# Editing a nanobody against Mediator subunit 31

An arginine on a helix of the target, paired with an aspartate of the starting binder, is the landmark of this site. The target is Mediator of RNA polymerase II transcription subunit 31 from Ostreococcus, and the binder is a 126-residue nanobody.

Target sequence: MPTDAPTPPTDAERFELELEFVQALANPAYAHFLAVEGFLDDDRLIQFIHHLQYFERPEYARYVLYPHALAFRRALTSRRFRRAMANPRFARRCAETQRATWARGPGRGARDVDA

Starting binder: QVQLQESGGGLVQAGGSLRLSCAASGGISSLDVMAWFRQAPGKAREFAAGIYLGMGITDYEDSVKGRFTISRDNAKNTMYLQMNSLKPEDTAVYYCAALGLNADSYEFTESDVDYWGKGTQVTVSS

Modelled complex:
């Protein structure tokens, strides 16, 4: 049976997959899809989103290319935000907010969270 | 210890505008959401508008959509509520509110709020 099982990812492969996912979450169209399909009601996915908070540590944050990704991940820990994401108008407003931030020159891994 | 201080309340005629401010100080780096709640006479405090601090994404109750705009000046750690087309039913004490997102059950009810301001009265006359 071992020859039929997929090979588990290495730690490096898992890190790359998680990095791709945490950045994909910052795409409001993708987050909207997850909400509509019921994935944001799955406790296992929500726990995984909590697990991805390790990207807020400096040694991992430097790999995050989109400055808003980490803030979006934090917002997804709110049930009200997850429920709002099922509304396509709300998702569109998130996308418009992101576009406005990029037009003003978003920083890499920027800390636009309050300080 | 986060401290929130509102200002800008007052008396205004129906159809008018008012801008509320909330200055935040203390351990504000732990905050994820700032919001305005309001309490009309004889009612509970209810969510009116909120902003996710990391992204600037805003959320509004249906009764204020299109009339109220929440914004923030990160340099001053100050949140604003621009209230346009005011109606007598907007009469309430307006509270600045703040919370961190450290659980997954937030609905932005009164019990979800970690820190409250003292409130500022808004009165809209006919």
């Amino acid at each position: 049976m071992p020859t039929d099982a997929p090979t588990p990812p290495t730690d490096a492969e898992r890190f790359e997959l998680e990095l791709e996912f945490v950045q994909a979450l910052a795409n409001p169209a993708y987050a909207h899809f997850l909400a509509v399909e019921g994935f944001l009601d799955d406790d296992r996915l929500i726990q995984f989103i909590h697990h991805l908070q390790y990207f807020e540590r400096p040694e991992y944050a430097r790999y995050v290319l989109y400055p808003h990704a980490l803030a979006f991940r934090r917002a997804l820990t709110s049930r009200r935000f997850r429920r709002a994401m099922a509304n396509p108008r709300f998702a569109r407003r998130c996308a418009e907010t992101q576009r406005a931030t990029w037009a003003r020159g978003p920083g890499r891994g920027a800390r636009d969270v309050d300080a | 210890q986060v401290q929130l201080q509102e200002s800008g309340g007052g008396l205004v005629q129906a159809g008018g505008s008012l801008r509320l401010s909330c200055a935040a100080s203390g351990g504000i780096s732990s905050l994820d959401v700032m919001a305005w709640f309001r309490q009309a006479p004889g009612k509970a405090r209810e969510f009116a508008a909120g902003i996710y601090l990391g992204m600037g994404i805003t959320d509004y109750e249906d009764s204020v959509k299109g009339r109220f705009t929440i914004s923030r000046d990160n340099a001053k750690n100050t949140m604003y509520l621009q209230m346009n087309s005011l109606k007598p039913e907007d009469t309430a004490v307006y509270y600045c509110a703040a919370l961190g997102l450290n659980a997954d059950s937030y609905e932005f009810t009164e019990s979800d709020v970690d820190y409250w301001g003292k409130g500022t009265q808004v009165t809209v006359s006919s």

Every structure and binding effect here is computed, not measured. Residues are numbered sequentially along each chain, without an antibody scheme. Each step edits the incumbent, the best binder so far, and only improvements carry forward.

## Step 1: A103R

Q: Binder A103, in CDR3, grazes target T77. Is the A103R variant predicted to bind less or more avidly than the incumbent?

A: More avidly, by prediction, so A103R is kept. The arginine finds no lasting partner and the pose shifts, so its contacts do not explain the gain.

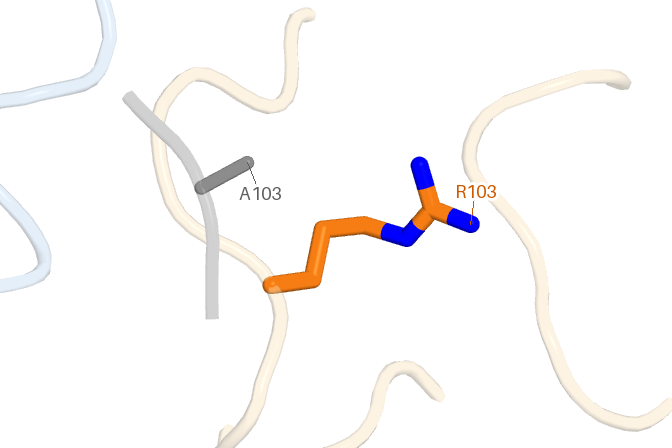
A103R, with the old binder laid onto the new pose: the old side chain is gray, the new one orange, and target residues, blue in close-ups, are too distant to draw. Throughout, dashed lines are the polar contacts of just the one model drawn; a bond that most other predictions lack is treated as absent in the text.

## Step 2: I57V and E107T

Q: In CDR2, binder I57 rests against target F90 and C94. In CDR3, E107 leans on target R79 and hydrogen-bonds to the R79 and R80 backbone. Would the I57V/E107T variant outcompete the incumbent?

A: No, it is predicted to lose badly. In a shifted pose, valine keeps both partners and adds target T97, while threonine has no stable contact. Losing an acid beside arginines may be the cost, though neither edit is isolated.

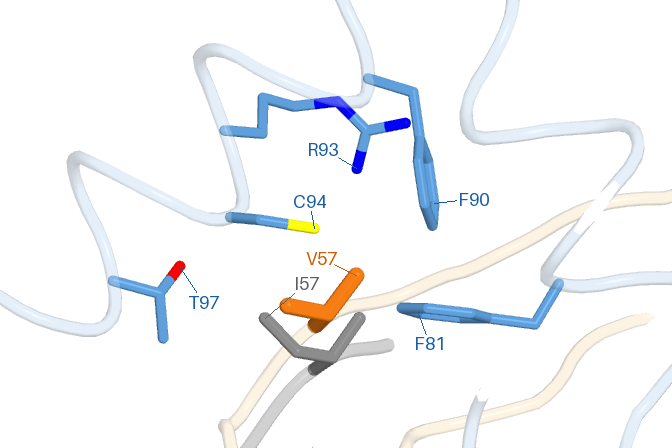
I57V with target F81, F90, R93, C94 and T97.

## Step 3: G54A and L101E

Q: Binder G54, in CDR2, brushes target A71, and L101, in CDR3, lies against target R74. What verdict would you give G54A with L101E?

A: Very unfavourable; predicted binding drops steeply. No reliable pose emerges, so contacts cannot show whether the added methyl or the new charge is responsible.

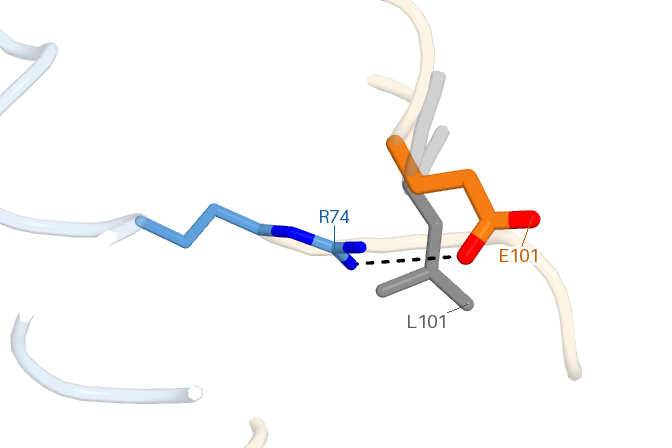
L101E with target R74.

## Step 4: D32K and G54N

Q: Binder D32, in CDR1, rests on target R74 in a salt bridge, while binder G54 skims target A71. Should D32K with G54N bind less or more avidly?

A: Far less avidly, in the prediction. Lysine puts positive charge beside target R74, and binder D104 approaches target E56. These repulsions probably outweigh new backbone hydrogen bonds from binder N54 and G100 to target H68 and R74, although replacing glycine may also hurt.

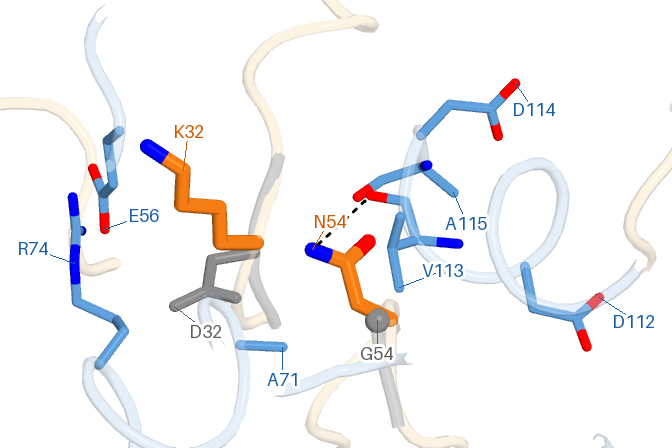
G54N and D32K with target residues including E56, A71 and R74.

## Step 5: S105T

Q: Binder S105, in CDR3, hydrogen-bonds to target H50 and has a backbone hydrogen bond with target T77. Would S105T outcompete the incumbent?

A: No, it is expected to lose. Threonine still bonds to target H50 and also presses against it, but the T77 bond disappears. Its branched side chain may disturb the loop's backbone.

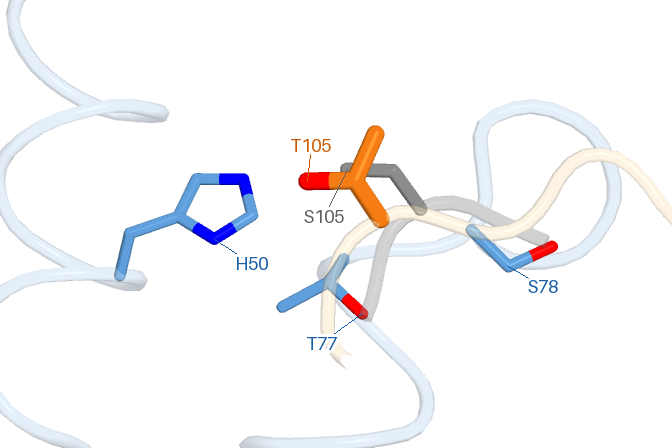
S105T with target H50, T77 and S78.

## Step 6: D104W and S105D

Q: In CDR3, binder D104 touches target H50 and T77, hydrogen-bonds to H50 and forms a salt bridge with target R73. Binder S105 bonds to the same H50 and T77. How would you judge D104W with S105D?

A: Favourable; computed binding rises, and both edits stay. The pose shifts, laying tryptophan across target I46, Q47 and H50. The new aspartate bridges to target R79 and R82 and pairs backbones with T77. Binder Y52 gains target S78, and binder M55 gains target A75. Better charge pairing and broader packing may both contribute.

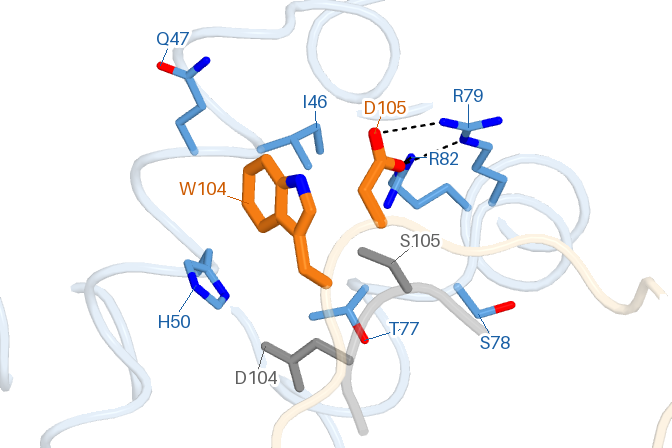
D104W and S105D with target I46, Q47, H50, T77, S78, R79 and R82.

## Step 7: G56N and W104P

Q: Binder G56, in CDR2, has no lasting partner, and binder W104 covers target I46, Q47 and H50. Do you expect G56N with W104P to bind less or more avidly?

A: More avidly, as modelled, and both join the incumbent. Asparagine grazes target T97, while proline retains target Q47 and H50. Binder N102, E107 and F108 gain contacts with target R74, R79 and S78 respectively, though binder D59 and D105 lose some of theirs. Proline may stiffen CDR3 in a useful shape, but its share is not isolated.

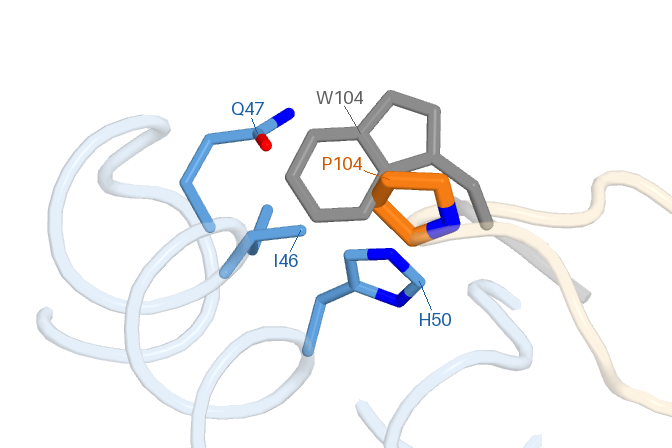
W104P with target I46, Q47 and H50.

## Step 8: T58V and P104H

Q: Binder T58, in CDR2, skims target F90 and R93, and binder P104 sits on target Q47 and H50. Would T58V with P104H outcompete the incumbent?

A: Plausibly not; they are predicted to be evenly matched, so the incumbent stays. Valine brushes target F90 and histidine rests on target H50. Binder E107 swaps its salt bridge from target R79 to R83, one of several exchanges that seem to cancel.

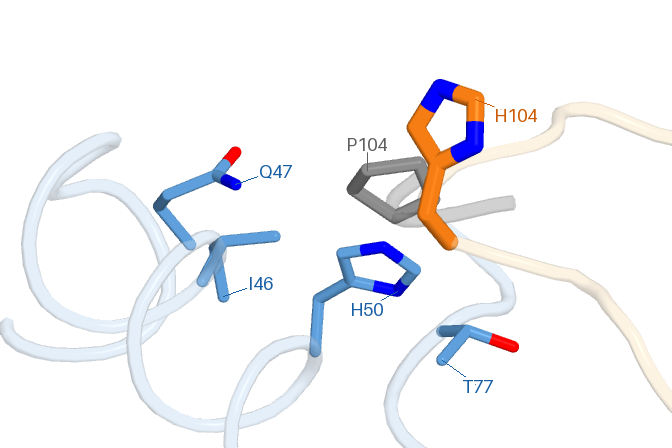
P104H with target I46, Q47, H50 and T77.

## Step 9: G54F and D105S

Q: Binder G54 just reaches target A71, and binder D105 bridges to target R79 and R82. What is your verdict on G54F with D105S?

A: Strongly unfavourable; modelled binding falls far. Phenylalanine settles against target A71, but serine only grazes target H50 and T77. The lost salt bridges are a likely cause, though bulk at binder position 54 may contribute.

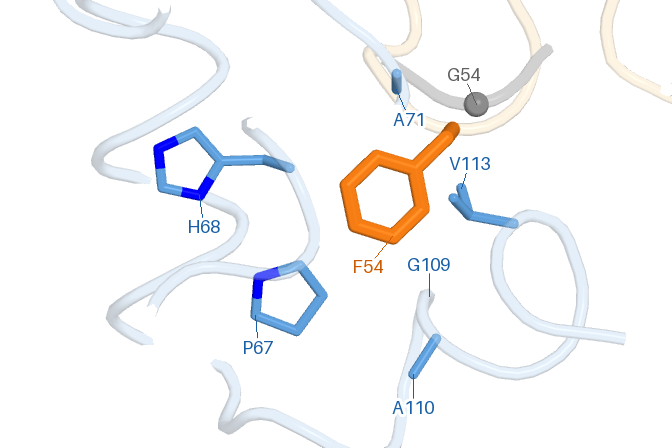
G54F with target residues including P67, H68 and A71.

## Step 10: N102I and Y106L

Q: In CDR3, binder N102 hydrogen-bonds to target R74, while binder Y106 lies on target T77 and pairs backbones with T77 and R79. Should N102I with Y106L bind less or more avidly?

A: Much less avidly, by computation. Isoleucine, whose side chain cannot hydrogen-bond, merely brushes target H50 and R74. Leucine keeps only the backbone bond to target R79, and binder Y52 loses target S78. Either edit could be loosening the fit.

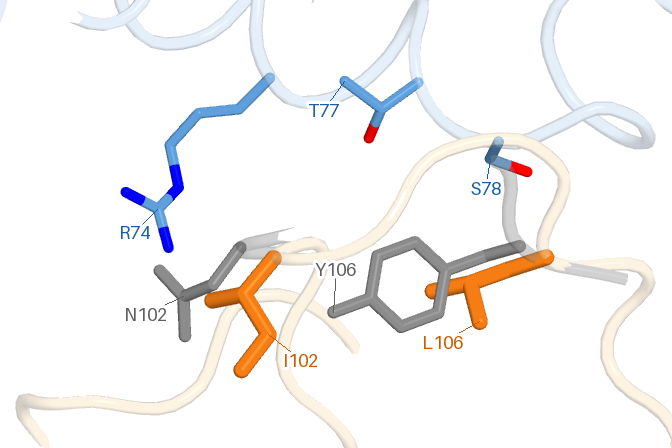
Y106L and N102I with target R74, T77 and S78.

## Step 11: Y106W

Q: Binder Y106 rests on target T77, its backbone bonded to T77 and R79. Would Y106W alone outcompete the incumbent?

A: No, it is predicted to lose by a wide margin. No dependable pose is available to explain this; perhaps the larger ring cannot fit where the backbones meet.

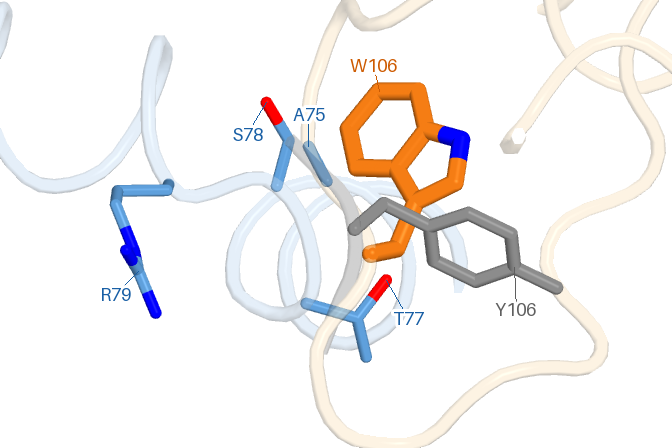
Y106W, laid onto the earlier design's pose, with target A75, T77, S78 and R79.

## Step 12: I57G and Y106F

Q: Binder I57 now nestles against target F90, R93, C94 and T97, and binder Y106 holds target T77 and R79. What verdict suits I57G with Y106F?

A: Very unfavourable; predicted binding falls sharply. The pose shifts, and phenylalanine preserves tyrosine's contacts while glycine scarcely reaches target F90. Lost hydrophobic packing is the likelier cause, but the missing hydroxyl could matter too.

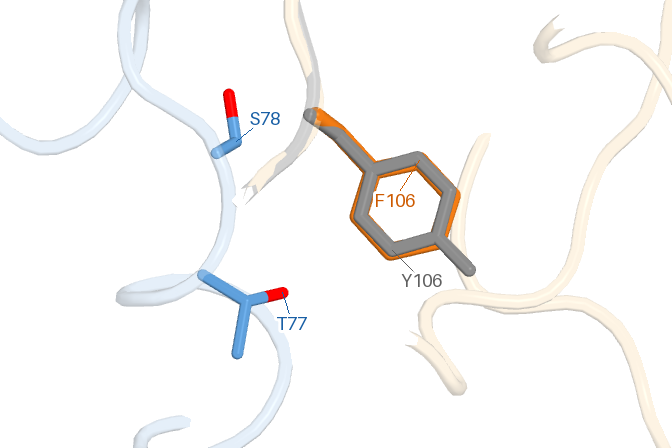
Y106F with target T77 and S78.

## Step 13: T58A

Q: Binder T58 lightly touches target F90 and R93. Is T58A expected to bind less or more avidly?

A: About equally avidly, as computed, so threonine stays. Alanine makes the same glancing contacts, and binder Y52 gains a bond to the backbone of target F81. As with valine earlier, the result suggests this side chain contributes little.

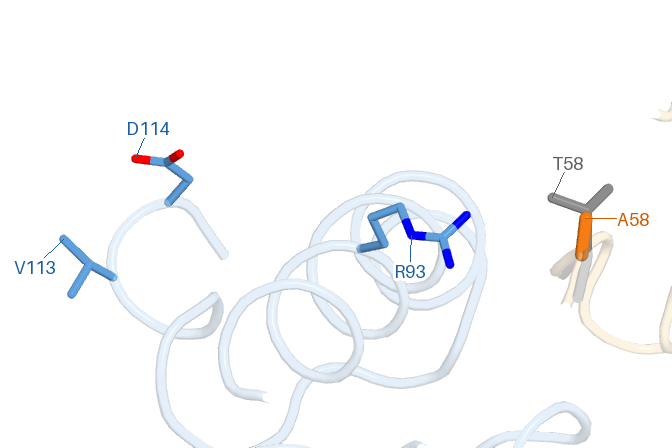
T58A with target R93, V113 and D114.

## Step 14: L101W

Q: Binder L101 leans on target R74. Would L101W outcompete the incumbent?

A: No, the prediction is that it loses. Tryptophan reaches target E56 as well as R74, but binder N102, P104 and F108 lose target R74, Q47 and S78 respectively. Despite gains at binder Y106 and E107, the bulk seems to unsettle CDR3.

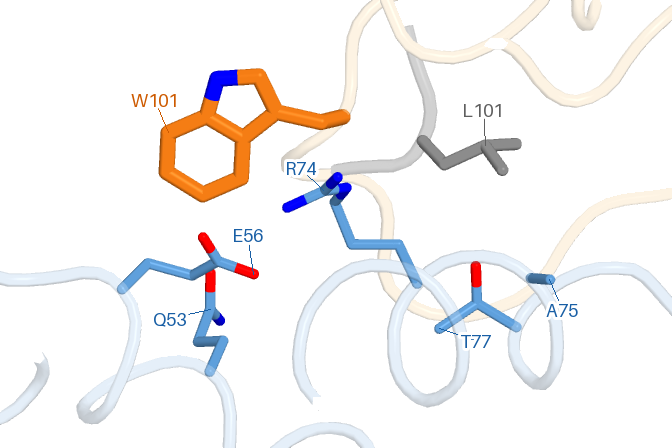
L101W with target Q53, E56, R74, A75 and T77.

## Step 15: R103K and F108L

Q: In CDR3, binder R103 now brushes target H50 and T77, and binder F108 covers target S78 and R80. How would you judge R103K with F108L?

A: Neutral; predicted binding is about flat, and neither is kept. Lysine makes the same light contacts, and leucine retains target R80 but not S78. Preserving the charge and the hydrophobic contact may be enough.

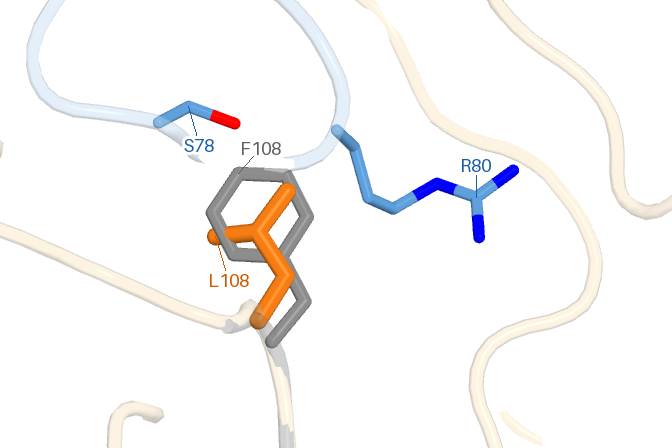
F108L with target S78 and R80.

## The final design

The best design is the incumbent from step 7, carrying G56N, A103R, D104P and S105D relative to the start. It is predicted to bind far better than the starting binder, with a confidently modelled interface.

Final sequence: QVQLQESGGGLVQAGGSLRLSCAASGGISSLDVMAWFRQAPGKAREFAAGIYLGMNITDYEDSVKGRFTISRDNAKNTMYLQMNSLKPEDTAVYYCAALGLNRPDYEFTESDVDYWGKGTQVTVSS

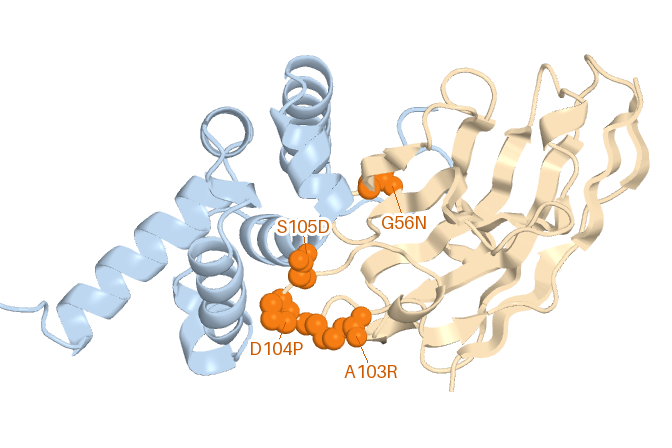
The whole final complex, with the target pale blue, the binder pale orange and side chains that differ from the start as orange spheres.

## What this target wants

The predictions favour acids facing the target's arginines: binder D32 at R74, D59 at R80, D105 at R79 and R82, and E107 at R79. They also favour hydrophobic CDR2 side chains, with binder Y52 and M55 over target A75 and F81, and binder I57 against target F90 and C94. In CDR3, the preferred design has leucine at 101 and a hydrogen-bonding asparagine at 102 beside target R74, a basic residue at 103, proline at 104, and tyrosine at 106, pairing backbones with target T77 and R79.

Binder positions 58, 104 and 108 appear more tolerant. The predictions disfavour tryptophan at 101 or 106 and threonine at 105. On the weaker evidence of paired edits, they also discourage replacing binder G54, shrinking I57, and removing or reversing the acids that meet the target's arginines.